Variants of a nanobody against Peptidase E

The target is bacterial Peptidase E: MAEATQDQRTIFAMGGGGFSMEPDNLALDQYILALTKQERPKVCFLPTASGDAEEYIQRFHTSLETLGTEHSHLSLTRYNQPDPHRHLLDQDVIYVGGGNSFQMLLVWRAHGIHETLRQAWEEGIILCGISAGSLCWFSGSITDSWGHPLQVLDDGLGFLPDSHCPHYDGEPERQEIYEESIASGVLPPGVAVEDSCGVLYRGTQFVESVCSVPGKSSYRVTADGQKAQKTPIPTRTLPRLTPEAARPATK

The starting binder is this nanobody: DVQLVESGGGLVQAGGSLRLSCAASGFTLSDYFVFWGRQAPGKGREWVSGILWDGDITYYADSVKGRFTISRDNAKNTLYLQMNNLKPEDTALYYCARDDGGESSLSYWGQGTQVTVSS

Modelled complex:
């Protein structure tokens, strides 16, 4: 029904994709911007999971300029924003990059960023991200922060009570460990999301799955006795959006 | 080549102290986020404490806060963990690790040094 769509709290979690992985197809990024209903949305990038990698920050700025946004980033290591909490709360979108999930959450908690992100969400600022920036909003996930074997992360921010697995089609170990964690009760039921796919939540309610590449999907994963059960989620394919097509019309 | 070599582990009674060292070679510690993790028998790896690349900001797991102190000596390219008021539940193999930076979540880590706390 339409009642869930009235909640202003918004999270879009990508298994992979967007400018990070699909620089020639900005469809997922455009989907995020369309959620704002702003002509030139303010988008702030959190590159914390990558250690504030400059190349990654530059790729964000290039892509979000092409999409016609008012873009910025917050580097906690360089203090590039004099009031980082205020800066985050002035945004239309907070976009979280991929990398090391344990590192990111450690740094955010030490700086109080996690509390500001909850406030941003409650105020209707769109939270989104890829990989580490996808899983952080959930109660738990699978992480490669220590390499292999992959480990359970059970202390996500918990804005969403579900668990989440990004990069679901990346490797068999990831699927196996996520499903076993749900079957054993180590993780709650949740949403597994393939690369080039993203899932939208309003409040804590799932709304839809979308993909930038035909055939990519998301799955609801639940415990079924001694095994996990995964159920495909109908996934809408977004129109391809090249950087050339994304540029604003000439003035 | 990147190497991290831990030392300073051993057997200690509850309430005691140990100081762990992590000698780094092949890279400059102050250019990366580095941290201590541990792995107790039958458990996955757990982060313990980290130090940010600017050197002044430190992080601790709740279970060790107030008892452990991380530090770094840039001249010696060495990371330290001072562990005070040790408890039996601190028994683990302790690793230092470096985040690889960039979009990858891969880290470099050492072979570890064993800490055993007897009651």
């Amino acid at each position: 029904m339409a009642e869930a769509t009235q909640d202003q709290r918004t999270i879009f979690a990508m298994g992979g994709g967007g400018f990070s992985m699909e620089p020639d197809n900005l469809a997922l990024d455009q989907y995020i911007l369309a959620l704002t209903k702003q002509e030139r949305p303010k988008v702030c990038f959190l590159p914390t999971a990558s250690g504030d990698a400059e190349e990654y920050i530059q790729r964000f700025h290039t892509s979000l300029e092409t999409l016609g946004t008012e873009h910025s980033h917050l580097s906690l290591t360089r203090y590039n924003q004099p009031d980082p909490h205020r800066h985050l709360l002035d945004q239309d979108v907070i976009y979280v990059g991929g990398g090391n999930s344990f590192q990111m959450l450690l740094v955010w908690r030490a700086h109080g960023i996690h509390e500001t992100l909850r406030q941003a969400w409650e105020e209707g600022i769109i939270l989104c991200g890829i990989s580490a920036g996808s899983l952080c909003w959930f109660s738990g996930s699978i992480t490669d922060s220590w390499g292999h074997p992959l480990q359970v992360l059970d202390d996500g921010l918990g804005f969403l009570p579900d668990s989440h697995c990004p990069h679901y089609d990346g490797e068999p170990e990831r699927q196996e460990i996520y499903e076993e964690s749900i079957a054993s009760g180590v993780l709650p039921p949740g949403v597994a999301v393939e690369d080039s796919c993203g899932v939208l939540y309003r409040g804590t309610q799932f709304v839809e799955s979308v993909c930038s590449v035909p055939g990519k999907s998301s799955y609801r994963v639940t415990a079924d006795g001694q095994k996990a059960q995964k159920t495909p989620i109908p996934t809408r394919t977004l129109p391809r959006l090249t950087p050339e097509a994304a540029r604003p019309a000439t003035k | 080549d990147v190497q991290l070599v831990e030392s300073g582990g051993g057997l200690v009674q509850a309430g005691g102290s140990l100081r762990l060292s992590c000698a780094a070679s092949g890279f400059t510690l102050s250019d990366y986020f580095v941290f201590w993790g541990r792995q107790a028998p039958g458990k996955g790896r757990e982060w313990v404490s980290g130090i940010l690349w600017d050197g002044d900001i430190t992080y601790y797991a709740d279970s060790v806060k107030g008892r452990f102190t991380i530090s770094r000596d840039n001249a010696k390219n060495t990371l330290y963990l001072q562990m005070n008021n040790l408890k039996p539940e601190d028994t683990a193999l302790y690793y230092c690790a470096r985040d690889d930076g960039g979009e990858s979540s891969l880290s470099y880590w050492g072979q570890g040094t064993q800490v055993t706390v007897s009651s």

All structures and binding outcomes here are computed predictions, and none comes from an assay.

1. The first edit is F33H, in CDR1 (numbering is sequential along each chain). When it is modeled, the complex with the target is destabilized. In the starting design, binder F33 rests against target Q103 and L106, both in a helix. With histidine, the binder cannot be placed on the target with confidence, so there are no new contacts to inspect. Histidine keeps a flat ring but is smaller and more polar, which probably makes it a poorer partner for a leucine. The starting sequence remains the working design.

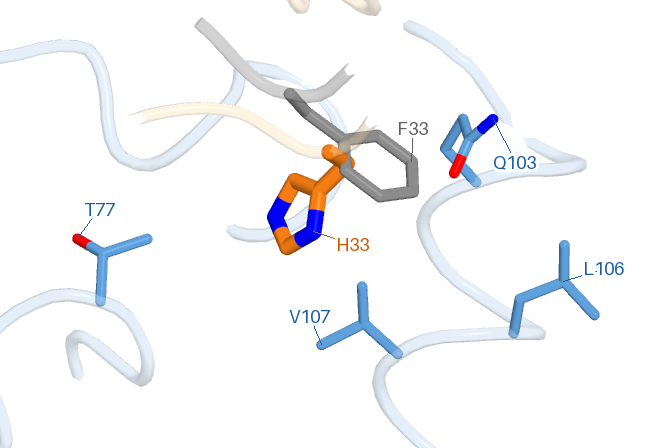
F33H beside target T77, Q103, L106 and V107, with the old side chain in gray, the new one in orange and target residues in blue. These views use one predicted model apiece and draw its polar contacts as dashes; some don't hold up in repeat predictions, and the text doesn't count them.

2. F35P/Y59N/S107T probably leaves the binder holding the target less tightly, according to the prediction. Before the edits, binder F35 lies against target W146, binder Y59 covers target L106, V107 and A110, and binder S107 hydrogen-bonds to the backbone of target S145. The variant has no reliable bound position. It removes two aromatic rings from the interface, and proline may also distort the strand that carries it, but the loss cannot be assigned to any one edit. None is carried forward.

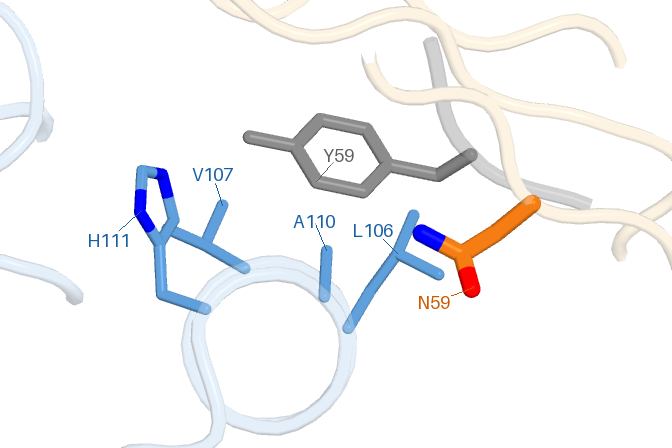
Y59N with target L106, V107, A110 and H111.

3. The CDR3 edit E103R is classified as affinity-reducing in the prediction. Binder E103 forms a salt bridge with target R59 and leans on target Y56. Arginine reverses the charge, and the model no longer settles on a bound arrangement. The likely reason is that an attraction to target R59 becomes a repulsion between two positive side chains. The working design keeps its glutamate.

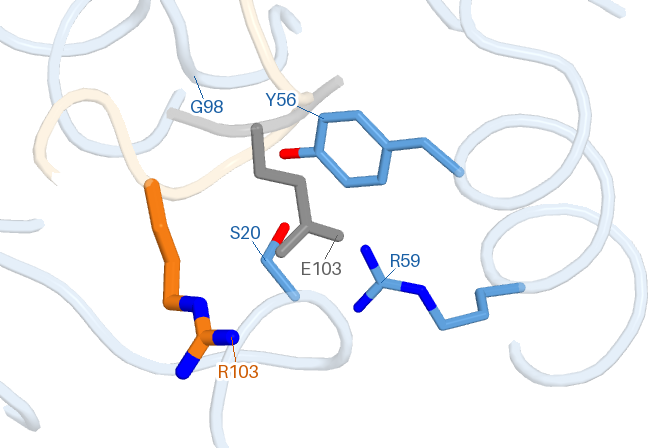
E103R with target S20, Y56, R59 and G98.

4. On a quick look at the prediction, L52F seems to hurt binding. Binder L52, in CDR2, only grazes target T77 and V107, and the phenylalanine variant cannot be positioned reliably. A light contact does not always mean there is room to fill. A larger, more rigid ring may crowd the target or the neighboring binder residues, though no dependable structure shows this. Leucine stays.

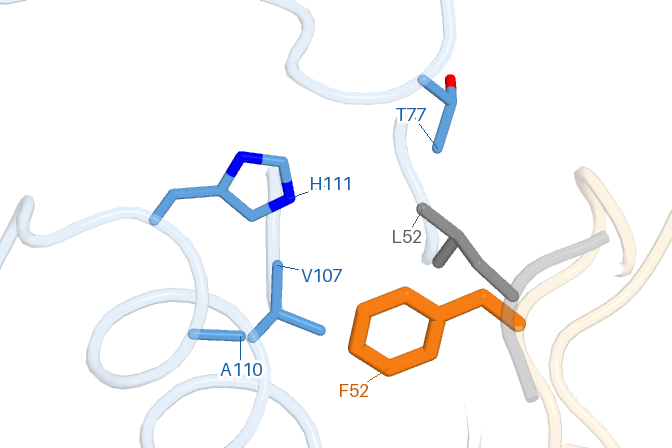
L52F with target T77, V107, A110 and H111.

5. When L106D is modeled in the binder's CDR3, the complex is destabilized. Binder L106 has no consistent contact with the target, and the variant's placement is uncertain, so the contacts do not explain the result. One possibility is that the leucine supports the shape of the loop, a nonpolar role that a charged aspartate would fill poorly. The edit is dropped.

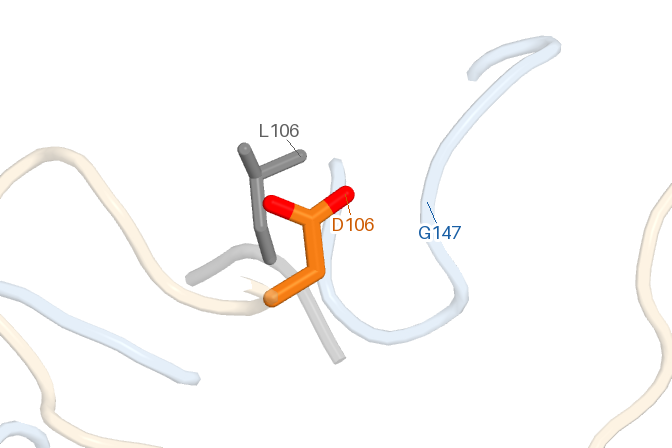
Binder edit L106D with target G147.

6. Y59F, in CDR2, is predicted to leave the binder holding the target about as tightly. Binder Y59 lies across target L106, V107 and A110, and phenylalanine keeps the contacts with L106 and A110. This suggests that the ring does most of the work on this nonpolar helical patch and that the hydroxyl adds little at this stage. With no clear gain, the working design retains tyrosine.

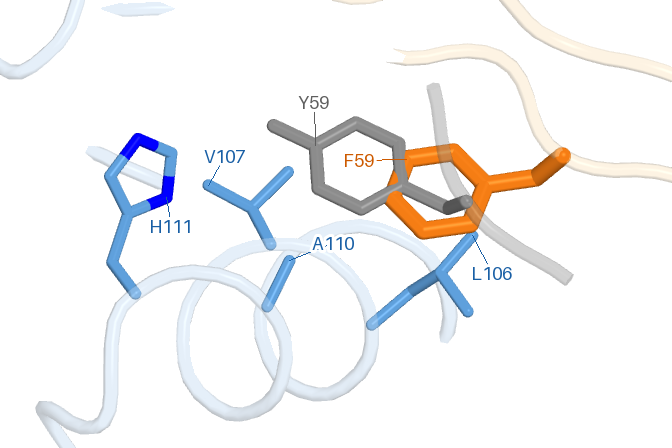
Y59F with target L106, V107, A110 and H111.

7. For F33V, the computed classification is affinity-reducing. The edit removes the binder ring that meets target Q103 and L106, and no trustworthy bound arrangement emerges. Valine is nonpolar but short, whereas the histidine tried earlier is aromatic but polar. Taken together, the two variants suggest that this position needs both the reach and the hydrophobic surface of phenylalanine, which is kept.

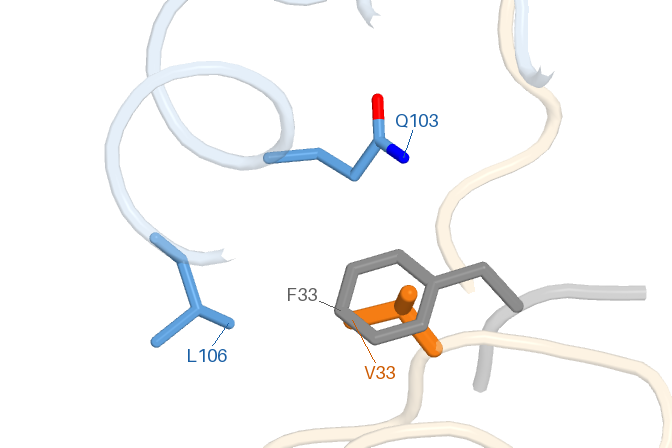
F33V with target Q103 and L106.

8. At first pass, Y59I seems to hurt predicted binding. The binder's tyrosine spans target L106, V107 and A110, while with isoleucine the binder's position is unresolved. Since phenylalanine is tolerated here, hydrophobicity alone appears insufficient. A broad, flat ring probably covers the face of the helix in a way that a compact, branched side chain cannot. The working design is still the starting sequence.

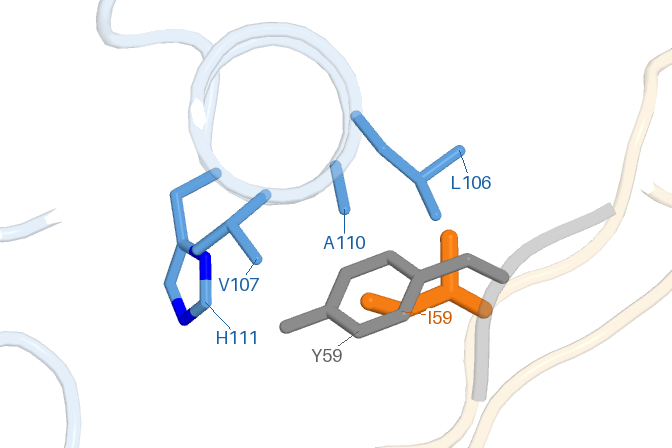
Y59I with target L106, V107, A110 and H111.

9. When G101H is modeled in CDR3, the complex is stabilized. Binder G101 just brushes target S50, and histidine extends that light contact to target G51, while binder W53 stops resting on G51. A side chain here may cover a little more of the target loop, and replacing glycine may make CDR3 less flexible. The contacts are too faint to settle the reason. G101H enters the working design.

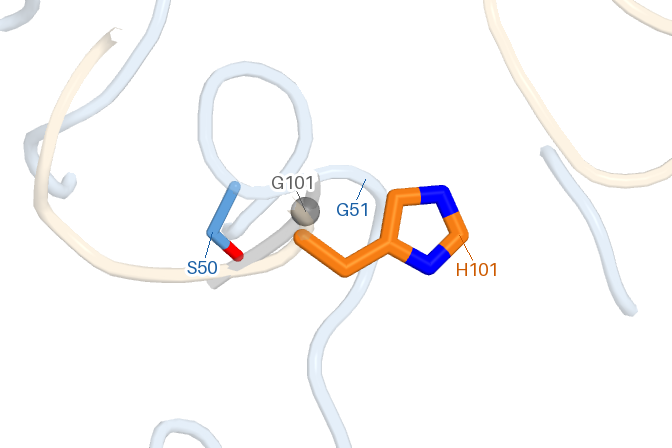
G101H with target S50 and G51.

10. D99I, also in CDR3, is expected to leave the binder holding the target far more tightly. Binder D99 hydrogen-bonds to target N100 in the starting design, but in the working design it only skims target N100 and Q103. Isoleucine sits snugly against both. Burying a carboxylate without a good partner is costly, so the edit plausibly removes that cost while filling the space better. Even polar residues such as asparagine and glutamine offer surfaces that a nonpolar side chain can use. D99I is carried forward with G101H.

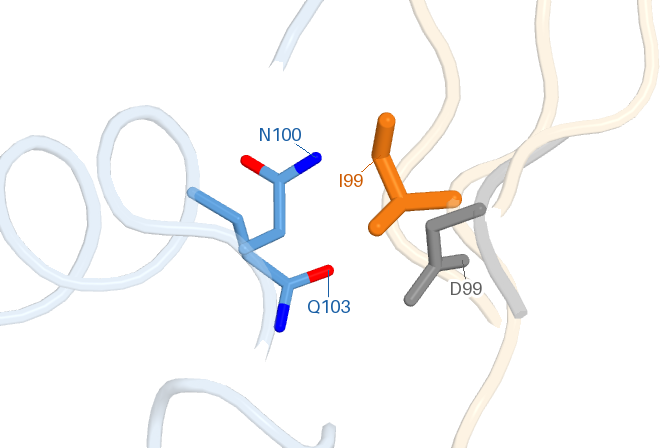
D99I with target N100 and Q103.

11. The variant W53L/I57G/G102L is classified as strongly affinity-reducing in the prediction. In the working design, binder W53 contacts target T77 and V107, binder I57 contacts target A110, and binder G102 makes a backbone-to-backbone hydrogen bond with target S50. The variant has no credible placement. The two CDR2 edits remove nonpolar surface, and leucine at binder position 102 may obstruct the close backbone approach that glycine allows. Any of these could contribute, and all three are discarded.

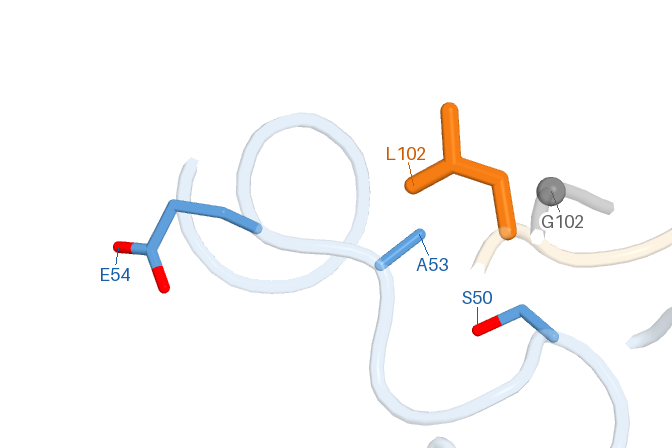
G102L with target S50, A53 and E54, with the variant laid onto the earlier design's pose.

12. A quick check of the reversion H101G suggests that it hurts predicted binding. In the working design, which now includes I99, binder H101 rests against target G51. Glycine leaves only a glancing contact with target S50. Binder R45 gains a hydrogen bond to the backbone of target H148, but this evidently does not compensate. The histidine therefore appears useful with either aspartate or isoleucine at binder position 99, and it stays.

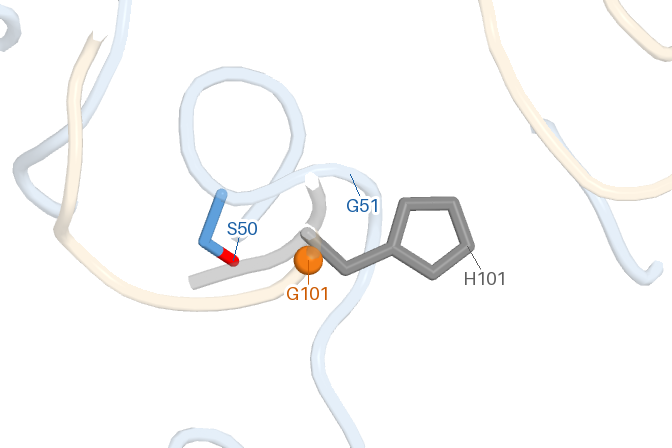
H101G with target S50 and G51.

13. G55S probably leaves the binder holding the target just as tightly, going by the model. Neither glycine nor serine at this CDR2 position makes a lasting contact with the target, which fits the neutral result. Elsewhere, binder I57 loses its contact with target A110 at no apparent net cost. The working design is unchanged.

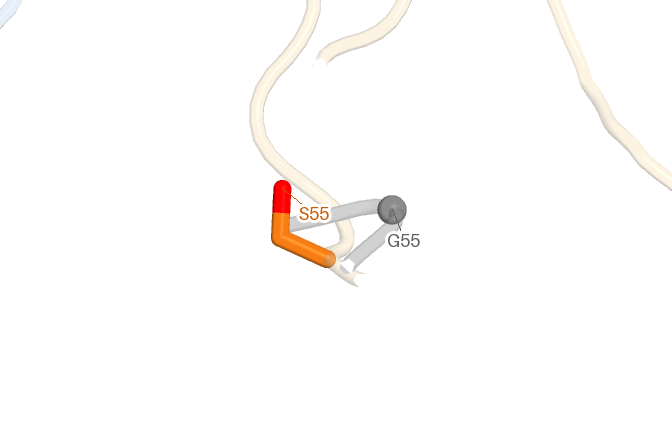
G55S, with the old binder laid onto the new pose and no target residue close enough to be drawn.

14. For D54G/G55S/S107T, the computed classification is affinity-enhancing. Binder S107, in CDR3, has no persistent target contact in the working design, whereas threonine hydrogen-bonds to target N100 and the backbone of target S145. Its extra methyl group may help hold the hydroxyl in place. In CDR2, D54G gives up a faint contact with target Y79, and binder position 55 still has no steady partner.

Other binder contacts shift as well. W47 gains packing against target L106, L52 settles against target T77, and W53 hydrogen-bonds to the backbone of target G51. In exchange, W53 leaves target V107, I57 leaves target A110, and E103 loses a backbone hydrogen bond with target G99. G55S is neutral alone, which points toward D54G, S107T or the combination, but their shares cannot be separated. All three join the working design.

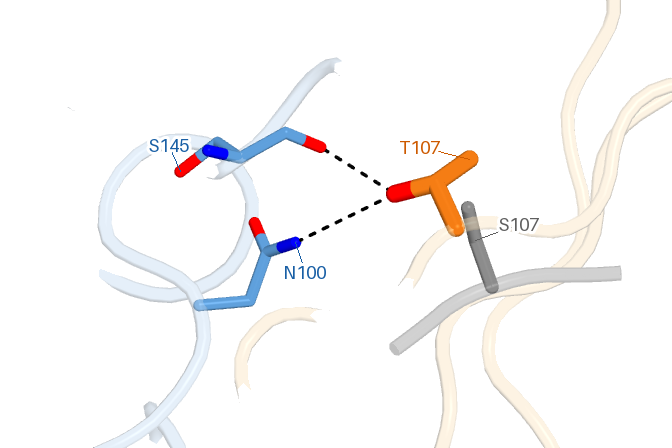
S107T with target N100 and S145.

15. On a quick pass, F35Y/D100L/H101G seems to hurt predicted binding badly. Binder F35 touches both target F102 and W146, while tyrosine keeps only F102, perhaps because its hydroxyl fits poorly among these rings. Binder position 100 has no regular target contact as either aspartate or leucine, and H101G removes a light touch on target G51. Binder I99 also loses its packing with target F102, as does binder S105 with target D144. H101G is unfavorable alone in an earlier design and may account for part of the loss, but the other two edits are not isolated. The variant is set aside.

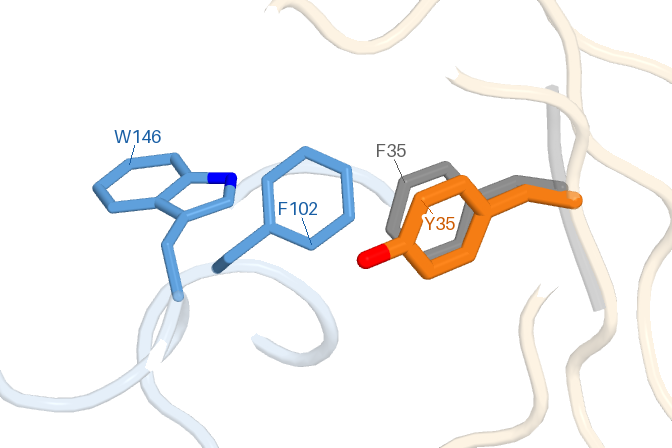
F35Y with target F102 and W146.

The best design overall is variant 14, which carries D54G/G55S/D99I/G101H/S107T. It is predicted to bind far better than the start, and its interface is modeled with confidence.

Its sequence is: DVQLVESGGGLVQAGGSLRLSCAASGFTLSDYFVFWGRQAPGKGREWVSGILWGSDITYYADSVKGRFTISRDNAKNTLYLQMNNLKPEDTALYYCARIDHGESSLTYWGQGTQVTVSS

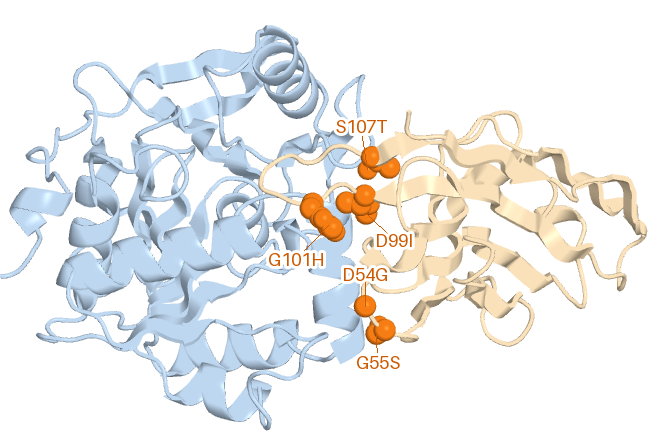
The whole final complex, with the target in pale blue, the binder in pale orange and the side chains that differ from the start as orange spheres.

Against this target, the predictions favor aromatic side chains over the helical surface running from target F102 to H111. Binder position 33 prefers phenylalanine against target Q103 and L106, and binder position 59 accepts tyrosine or phenylalanine against target L106 and A110. Nearby, binder F35, R45, W47 and W109 surround target W146, although the three framework residues among them are untested. The clearest gain from a single edit comes from nonpolar isoleucine in place of aspartate at binder position 99, which ends up against target N100, F102 and Q103.

Around that core, the predictions favor well-matched polar contacts from CDR3. These include glutamate at binder position 103 opposite target R59, and histidine at binder position 101 near target S50 and G51. The best design also has binder G102 pairing its backbone with target S50, small hydroxyl side chains at binder positions 105 and 107 reaching target N100, D144 and S145, and the CDR2 residue W53 both packing and hydrogen-bonding at target G51 and T77.

In the binder, the predictions disfavor a smaller or more polar residue at 33, loss of the ring at 59, a positive charge at 103 and glycine at 101. They also disfavor phenylalanine at 52 and aspartate at 106, so even leucines with little or no target contact are best kept.